# Mutating a nanobody against a cupin type-2 domain-containing protein

Target, a cupin type-2 domain-containing protein: MRIDFNQIQEMTMPCLHGGPGEMSARFFGGEGGKLISCRIHPGGGIGLHSHPTSDDVNFVLLGTGLAVCDGQEESLEPGVCHICKKGSEHSIQNTGEGDLVLLTVVVEREDGREKDT

Starting nanobody, numbered sequentially along its chain: QVQLVESGGGMVQPGGSLRLSCAASGFTFRRYFMAWVRRAPGKGPEWVSTIFDDGDLTYYADSVKGRFTISRDNAKNTLYLQMNSLKPEDTALYYCARTTYLPTLSTSGVDDYWGQGTQVTVSS

This is the structural model for those sequences.
């Protein structure tokens, strides 16, 4: 499967989960999870939310930000990967003067088999 | 097998209201973006509305904004479209659609599934 994000329409929207400001994003999703290419604009941030069924993997491509994950602060800069694991909660804030650019992979996880050998 | 079954269509006077439902089965409903698409007589498909997998955000075509409300119940695997202030130009076959993009745009060979549709007729 090949997905060309340059051919997906970018949408400008309020930041997800009640966060401040705006973001512009491209979404691709299905059974296994989501791929998200997004730009969180200055002053923007994704509000605090939980991931009860998925891991949320965020590669920082450009900009400066701060994640708060289970109450722990994590600085965001290019080359950093922020991971919110299943069962955890997090928020992501743009703290820079330009866009905070993320490539996000939401990986859906099957529950009910982690105890089996 | 993916199944999408629309219901709640009918005949209504201009200014009236209808609520469409879509029962989904054969896939994990809460993991997919969902949309309503309509096809008027002699016309191609027209995107109406899209809702995020968790229902956090909703989007509407300009022609229906302020009159239609999309919603979902992930516990019941059901998508809804509340249609108010109906106009004759809303007359169409309305389809529930499972989609992989927001808004509903297909740019590659990614599967979209549609139901059989429910007819909405708005006549004076």
């Amino acid at each position: 499967m090949r997905i060309d994000f340059n051919q997906i329409q970018e949408m400008t929207m309020p930041c997800l989960h009640g966060g401040p400001g705006e973001m512009s994003a491209r979404f691709f999703g299905g059974e296994g999870g989501k791929l998200i290419s997004c730009r969180i604009h200055p002053g923007g941030g994704i509000g605090l939310h939980s991931h009860p069924t998925s891991d949320d993997v965020n590669f920082v491509l450009l900009g400066t930000g701060l994640a708060v994950c289970d109450g722990q602060e994590e600085s965001l800069e290019p080359g950093v990967c922020h991971i919110c694991k299943k069962g955890s909660e997090h928020s992501i804030q743009n703290t820079g003067e330009g866009d905070l650019v993320l490539l996000t992979v939401v990986v859906e996880r099957e529950d009910g088999r982690e105890k089996d050998t | 097998q993916v199944q999408l079954v629309e219901s709640g269509g009918g005949m209504v006077q201009p200014g009236g209201s209808l609520r469409l439902s879509c029962a989904a089965s054969g896939f994990t409903f809460r993991r997919y973006f969902m949309a309503w698409v309509r096809r008027a007589p002699g016309k191609g498909p027209e995107w109406v509305s899209t809702i995020f997998d968790d229902g956090d955000l909703t989007y509407y075509a300009d022609s229906v904004k302020g009159r239609f409300t999309i919603s979902r119940d992930n516990a019941k695997n059901t998508l809804y479209l509340q249609m108010n202030s109906l106009k004759p130009e809303d007359t169409a076959l309305y389809y529930c659609a499972r989609t992989t993009y927001l808004p509903t745009l297909s740019t590659s060979g990614v599967d979209d599934y549609w139901g059989q549709g429910t007819q909405v007729t708005v006549s004076s």

All structures, and all verdicts on whether binding rises, falls or holds, are computed rather than measured.

## F27W/F33G/Y101D

The F27W/F33G/Y101D mutant is expected to be a much weaker binder than the starting nanobody, which remains the working design. Originally, binder Phe33 rests against target Phe27 and Lys34, and binder Tyr101 against target Ile8 and Phe28, while the binder's own Phe27 makes no steady contact. The mutant cannot be placed reliably. Removing contacting rings and putting a charge beside nonpolar residues are both plausible causes.

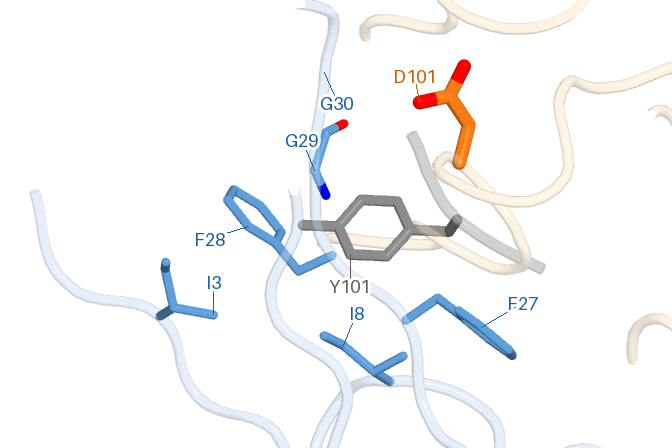
Y101D near target Ile8, Phe27 and Phe28, with the old side chain gray, the new one orange and target residues blue. The close-ups each come from a single predicted structure, whose polar contacts are dashed; some don't hold up in repeat predictions, and the text doesn't count them.

## T99V

T99V is expected to help, and it enters the working design. This CDR3 mutation exchanges a hydroxyl for a methyl group, but neither side chain steadily touches the target. Elsewhere, the backbone of binder Thr28 gains a hydrogen bond to target Glu31. The benefit may be indirect, since contacts at position 99 do not explain it.

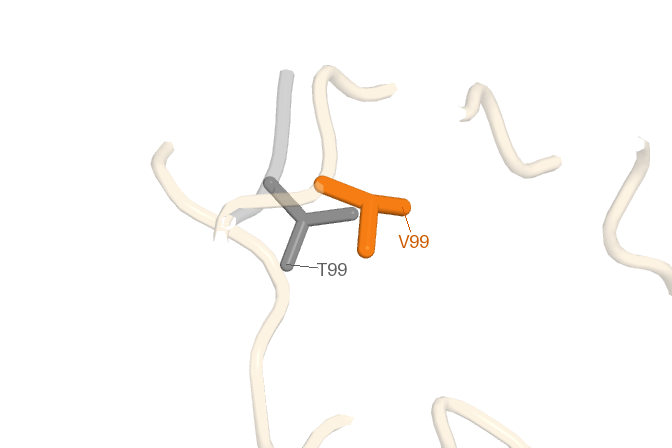
T99V, with no target residue close enough to be drawn.

## L102R

L102R is expected to hurt badly and is dropped. In CDR3, Leu102 lies against target Phe27, and their backbones share a hydrogen bond. With arginine, no dependable binding geometry emerges. A long, charged side chain probably suits this aromatic surface poorly.

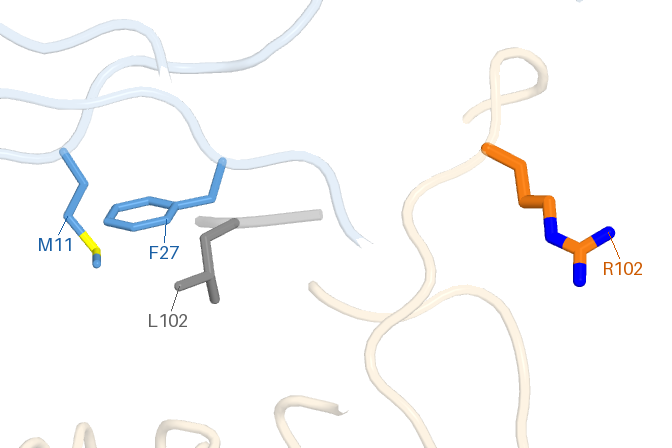
L102R laid onto the working design's pose, beside target Met11 and Phe27.

## F52L/L105Y/G109D

With F52L/L105Y/G109D, the nanobody is expected to be a stronger binder, and all three mutations are carried forward. In CDR2, Phe52 touches target Met11, Met13, Leu16 and Phe27, whereas the smaller leucine keeps only Phe27. In CDR3, Tyr105 reaches target Met11, which Leu105 does not, and position 109 stays out of contact.

Binder Arg30 gains a salt bridge to target Glu108, binder Phe33 trades target Lys34 for Phe28 and Gly29, and binder Leu57 leaves target Leu16. A ring against methionine is often favorable, but no single mutation can be credited.

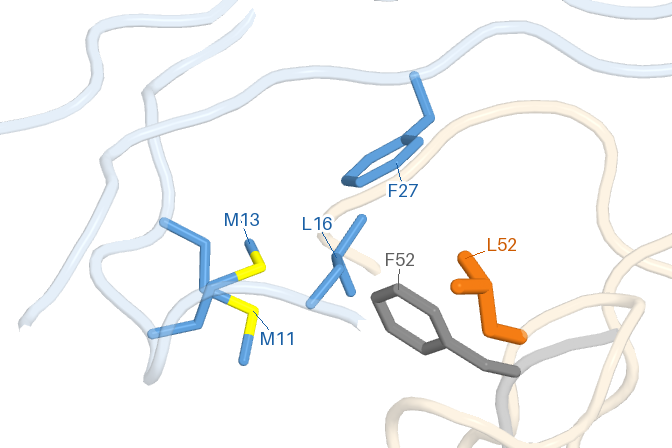
F52L with target Met11, Met13, Leu16 and Phe27.

## L102I

The L102I mutant is expected to be a far weaker binder and is set aside. Leu102's packing and backbone bond with target Phe27 give way to a backbone bond with target Gln9, and the nanobody shifts. Binder Phe33, Leu57 and Tyr59 gain contacts, but the salt bridge from binder Arg30 to target Glu108 disappears, as does the backbone bond from binder Thr28 to target Glu31. Isoleucine branches closer to the backbone than leucine, which may change how the loop sits.

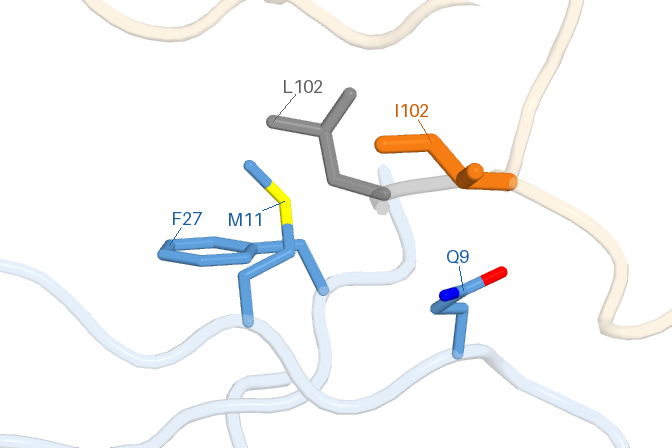
L102I with target Gln9, Met11 and Phe27.

## F33Y/D53Q/Y59F

Together, F33Y/D53Q/Y59F are expected to hurt greatly, so the working design stands. There, binder Phe33 covers target Phe27 through Gly29, binder Asp53 forms a salt bridge with target Lys34, and binder Tyr59 touches target Met11. The mutant's placement is uncertain. Neutral glutamine cannot keep the salt bridge, and a hydroxyl at position 33 may crowd the interface.

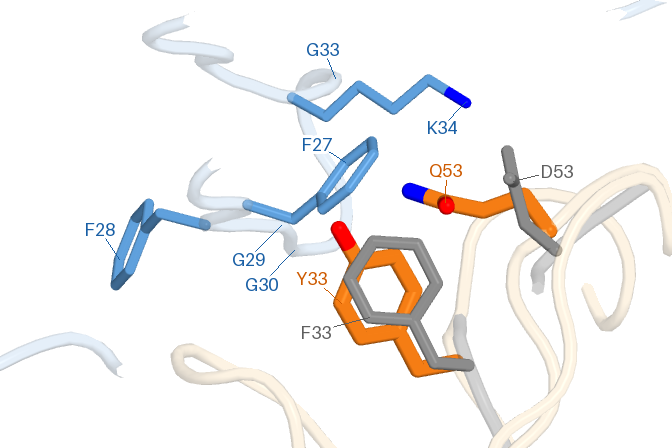
F33Y and D53Q near target Phe27, Phe28, Gly29 and Lys34.

## T28Y/R30K/R31H

T28Y/R30K/R31H is expected to give a much weaker binder and is not kept. In CDR1, Tyr28 spreads over target Glu31, Gly112, Glu114 and Lys115 but lacks threonine's hydrogen bonds to Glu31. Binder Lys30 loses arginine's links to target Thr53 and Glu108. Binder His31 merely touches target Glu108, where Arg31 forms salt bridges with both Glu31 and Glu108. Extra packing apparently cannot replace polar pairing on this acidic patch.

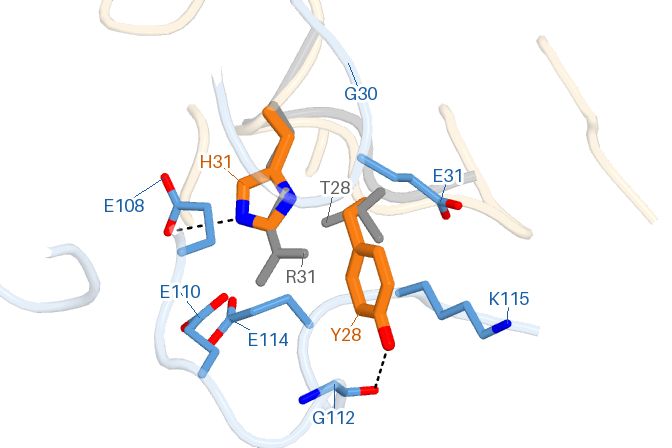
R31H and T28Y near target Glu31, Glu108, Glu114 and Lys115.

## R30L/R31K/P103M

The combination R30L/R31K/P103M is expected to hurt severely and is discarded. It removes both CDR1 arginines that pair with target Glu108, along with the CDR3 proline lying against target Gln9 and Met11. No trustworthy complex is predicted. Lysine retains a charge but offers fewer hydrogen bonds than arginine, and losing proline may loosen the loop.

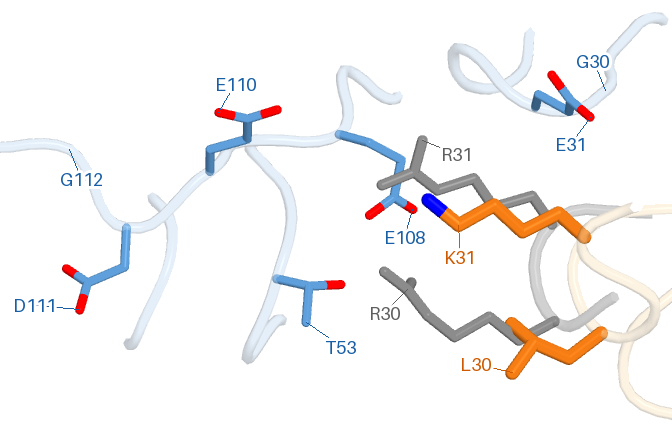
R31K and R30L near target Glu31, Thr53, Glu108 and Glu110.

## Y32S/L57K/Y101V

A nanobody carrying Y32S/L57K/Y101V is expected to be a far weaker binder, leaving the working design unchanged. Binder Tyr32 normally covers target Gly30 and Glu31, hydrogen bonding to the latter's backbone. Binder Leu57 meets target Met11 and Met13, and binder Tyr101 meets target Ile8 and Phe28. The new contacts are unresolved, but shrinking both tyrosines probably sacrifices packing, while lysine brings charge to a nonpolar patch.

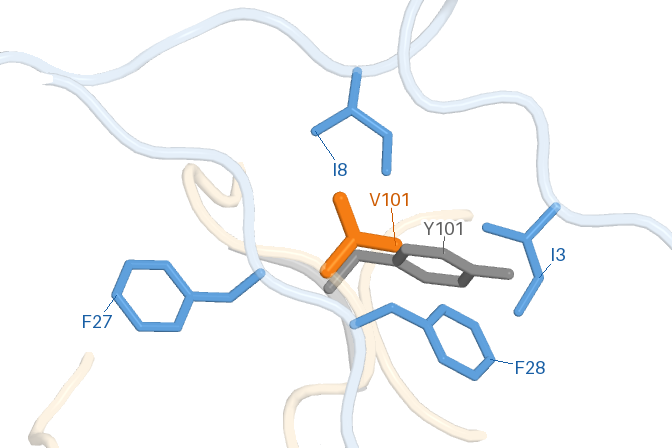
Y101V with target Ile3, Ile8, Phe27 and Phe28.

## D56G/L102M/P103L

D56G/L102M/P103L is expected to hurt substantially and goes no further. In the working design, Asp56 touches target Leu16 and hydrogen bonds to the backbone of target His17. Binder Leu102 and Pro103 fit against target Phe27, Gln9 and Met11. The mutant has no well-defined position on the target. Each replacement adds flexibility, which could make the bound loop shapes costlier to adopt.

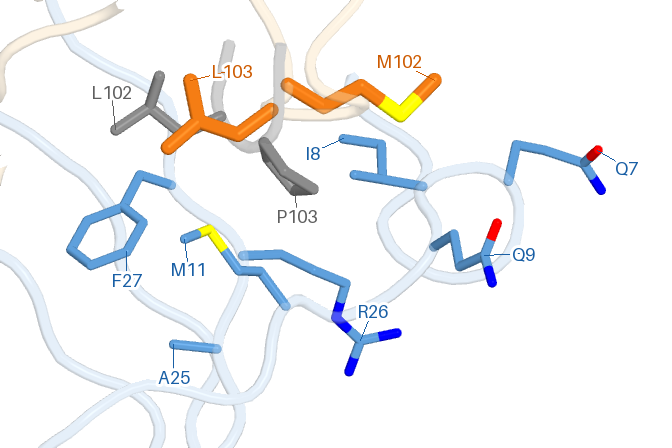
P103L and L102M laid onto the working design's pose, near target Gln9, Met11 and Phe27.

## L52M/D56I/Y105S

The L52M/D56I/Y105S mutant is expected to be a much weaker binder and is not retained. Binder Met52 keeps target Phe27 and adds Lys34. However, binder Ile56 only grazes target Leu16 and His17, losing aspartate's hydrogen bond, and binder Ser105 brushes target Gln9 instead of covering Met11. Binder Arg30 also loses its target partners. These losses seem to outweigh new packing by binder Phe33 and Leu57.

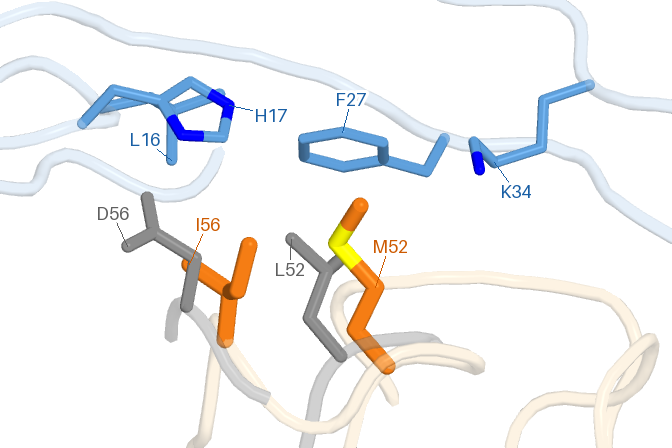
L52M and D56I with target Leu16, His17, Phe27 and Lys34.

## L57Y/Y101W/Y105V

Introducing L57Y/Y101W/Y105V is expected to hurt sharply, and none of the mutations is kept. Binder Leu57 and Tyr105 share target Met11, while binder Tyr101 sits against target Ile8 and Phe28. The mutant's geometry is too uncertain to read. Larger rings at 57 and 101 may not fit, and valine at 105 may fall short of the methionine.

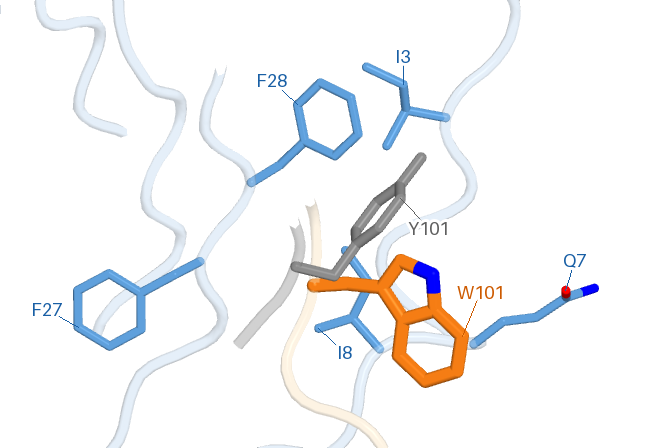
Y101W near target Ile3, Ile8 and Phe28.

## D56L/Y101F/Y105D

D56L/Y101F/Y105D is expected to make a far weaker binder, so the working design is retained. Binder Leu56 still touches target Leu16 and His17 but loses the hydrogen bond. Binder Phe101 keeps tyrosine's packing partners and adds target Ile3, whereas binder Asp105 gives up target Met11. Several CDR1 hydrogen bonds also vanish. Since packing at 101 survives, the damage may lie elsewhere, although its missing hydroxyl could matter.

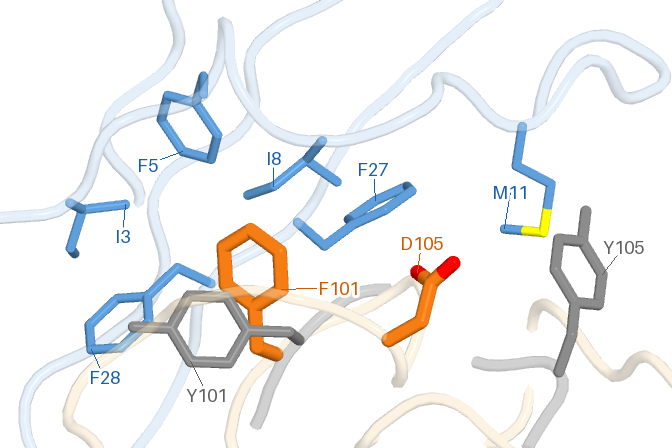
Y101F and Y105D near target Ile3, Ile8, Met11 and Phe28.

## R30E/D53E/P103S

The mutations R30E/D53E/P103S are expected to hurt heavily and are dropped. Beforehand, binder Arg30 pairs with target Glu108, binder Asp53 pairs with target Lys34, and binder Pro103 touches target Gln9 and Met11. No convincing arrangement is found afterward. Reversing the charge at 30 probably brings repulsion, and the longer acid at 53 may misalign its salt bridge.

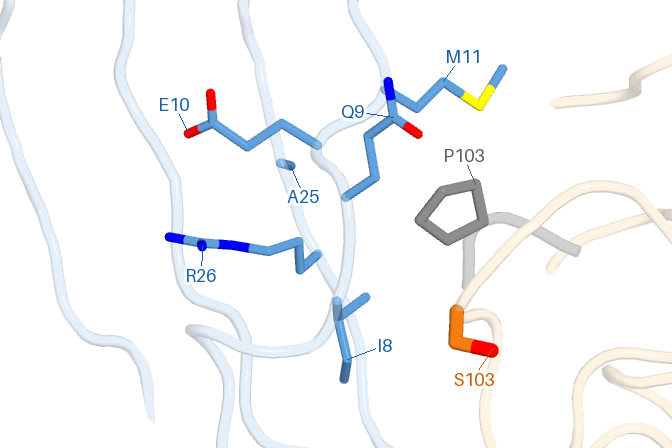
P103S laid onto the working design's pose, near target Gln9 and Met11.

## L52A/P103L/Y105L

With L52A/P103L/Y105L, the nanobody is expected to be a much weaker binder, and the working design stays. Binder Leu52 ordinarily contacts target Phe27, while binder Pro103 and Tyr105 both contact target Met11. The mutant's contacts cannot be assigned reliably. All three replacements are nonpolar, suggesting that shape and loop geometry matter alongside hydrophobicity.

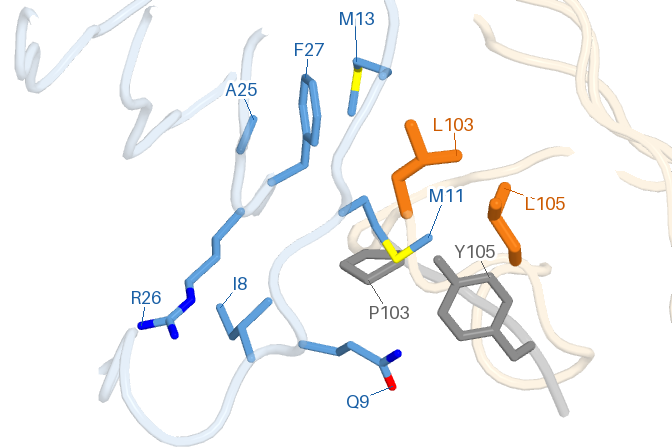
P103L and Y105L near target Gln9, Met11, Met13 and Phe27.

## D56M/L57M/T100L

D56M/L57M/T100L is expected to hurt markedly and is left behind. In CDR2, Asp56 bonds to the backbone of target His17, and Leu57 touches target Met11 and Met13. In CDR3, Thr100 pairs backbone to backbone with target Gly29. The mutant settles into no clear binding mode. Leucine could in principle keep that backbone bond, but its bulk may disturb the close approach required.

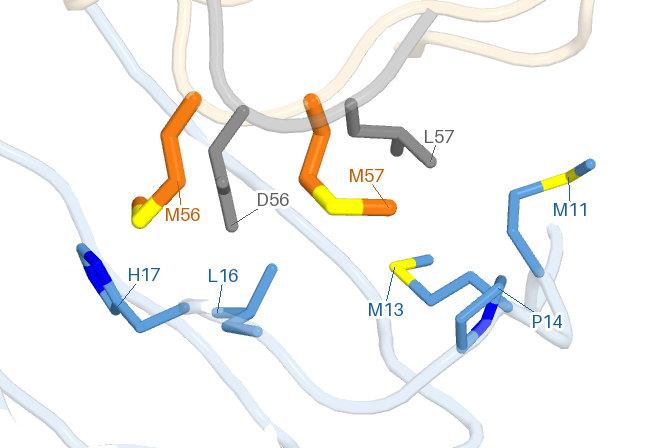
L57M and D56M near target Met11, Met13, Leu16 and His17.

## D56I/L102I/T104K

The D56I/L102I/T104K mutant is expected to be a stronger binder and becomes the working design. Binder Ile56 gives up aspartate's contacts. Binder Ile102 leaves target Phe27 to lie against Gln9 and Met11, forming a backbone bond with Gln9. Unlike the threonine it replaces, binder Lys104 engages target Gln7, through packing and another bond between backbones.

As with L102I alone, binder Phe33, Leu57 and Tyr59 gain target Lys34, Phe27 and Gln9 respectively, and binder Arg30 loses its salt bridge. The opposite outcome therefore depends on D56I, T104K or both. Plausibly, the added backbone bond secures the rearranged CDR3, but neither mutation is tested alone.

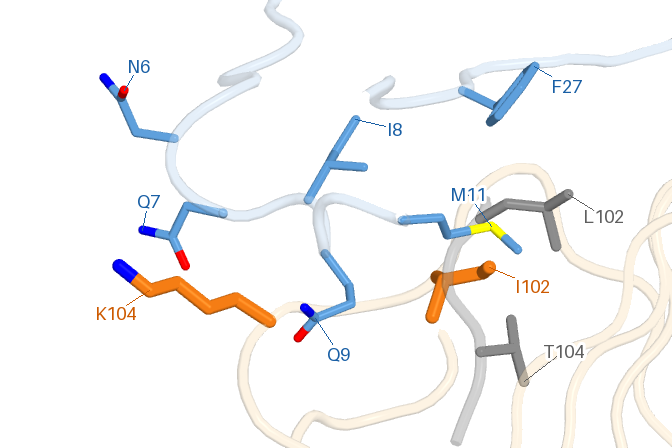
L102I and T104K near target Gln7, Gln9, Met11 and Phe27.

## F52L/D56I/T99V/L102I/T104K/L105Y/G109D

This last working design is the best overall. Its interface is predicted with confidence, and it is expected to be a far stronger binder than the starting nanobody.

Final sequence: QVQLVESGGGMVQPGGSLRLSCAASGFTFRRYFMAWVRRAPGKGPEWVSTILDDGILTYYADSVKGRFTISRDNAKNTLYLQMNSLKPEDTALYYCARVTYIPKYSTSDVDDYWGQGTQVTVSS

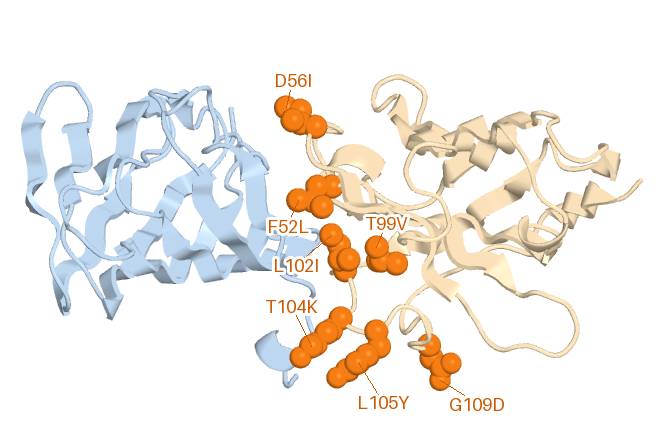
The whole final complex, with the target pale blue, the binder pale orange and side chains that differ from the start as orange spheres.

## What this target wants from a binder

The predictions favor an aromatic and aliphatic center. Binder Phe33 and Tyr101 cover target Phe27, Phe28 and Ile8, while binder leucines 52 and 57 cover target Phe27, Met13 and Leu16. Tyrosine at binder position 105 accompanies a predicted gain but has no steady contact in the final complex.

Around that center, they favor complementary polar groups: binder Arg31 against target Glu108, binder Asp53 against target Lys34, and binder Thr28 and Tyr32 beside target Glu31. In CDR3, they favor backbone pairing from Thr100, Ile102 and Lys104 to target Gly29, Gln9 and Gln7, with proline retained at binder position 103.

The clearest things to avoid are arginine at 102 and isoleucine there without its accompanying mutations. The predictions also disfavor removing the central rings, replacing the CDR1 arginines or exchanging Pro103, although those warnings rest on combined mutations whose individual effects remain unknown.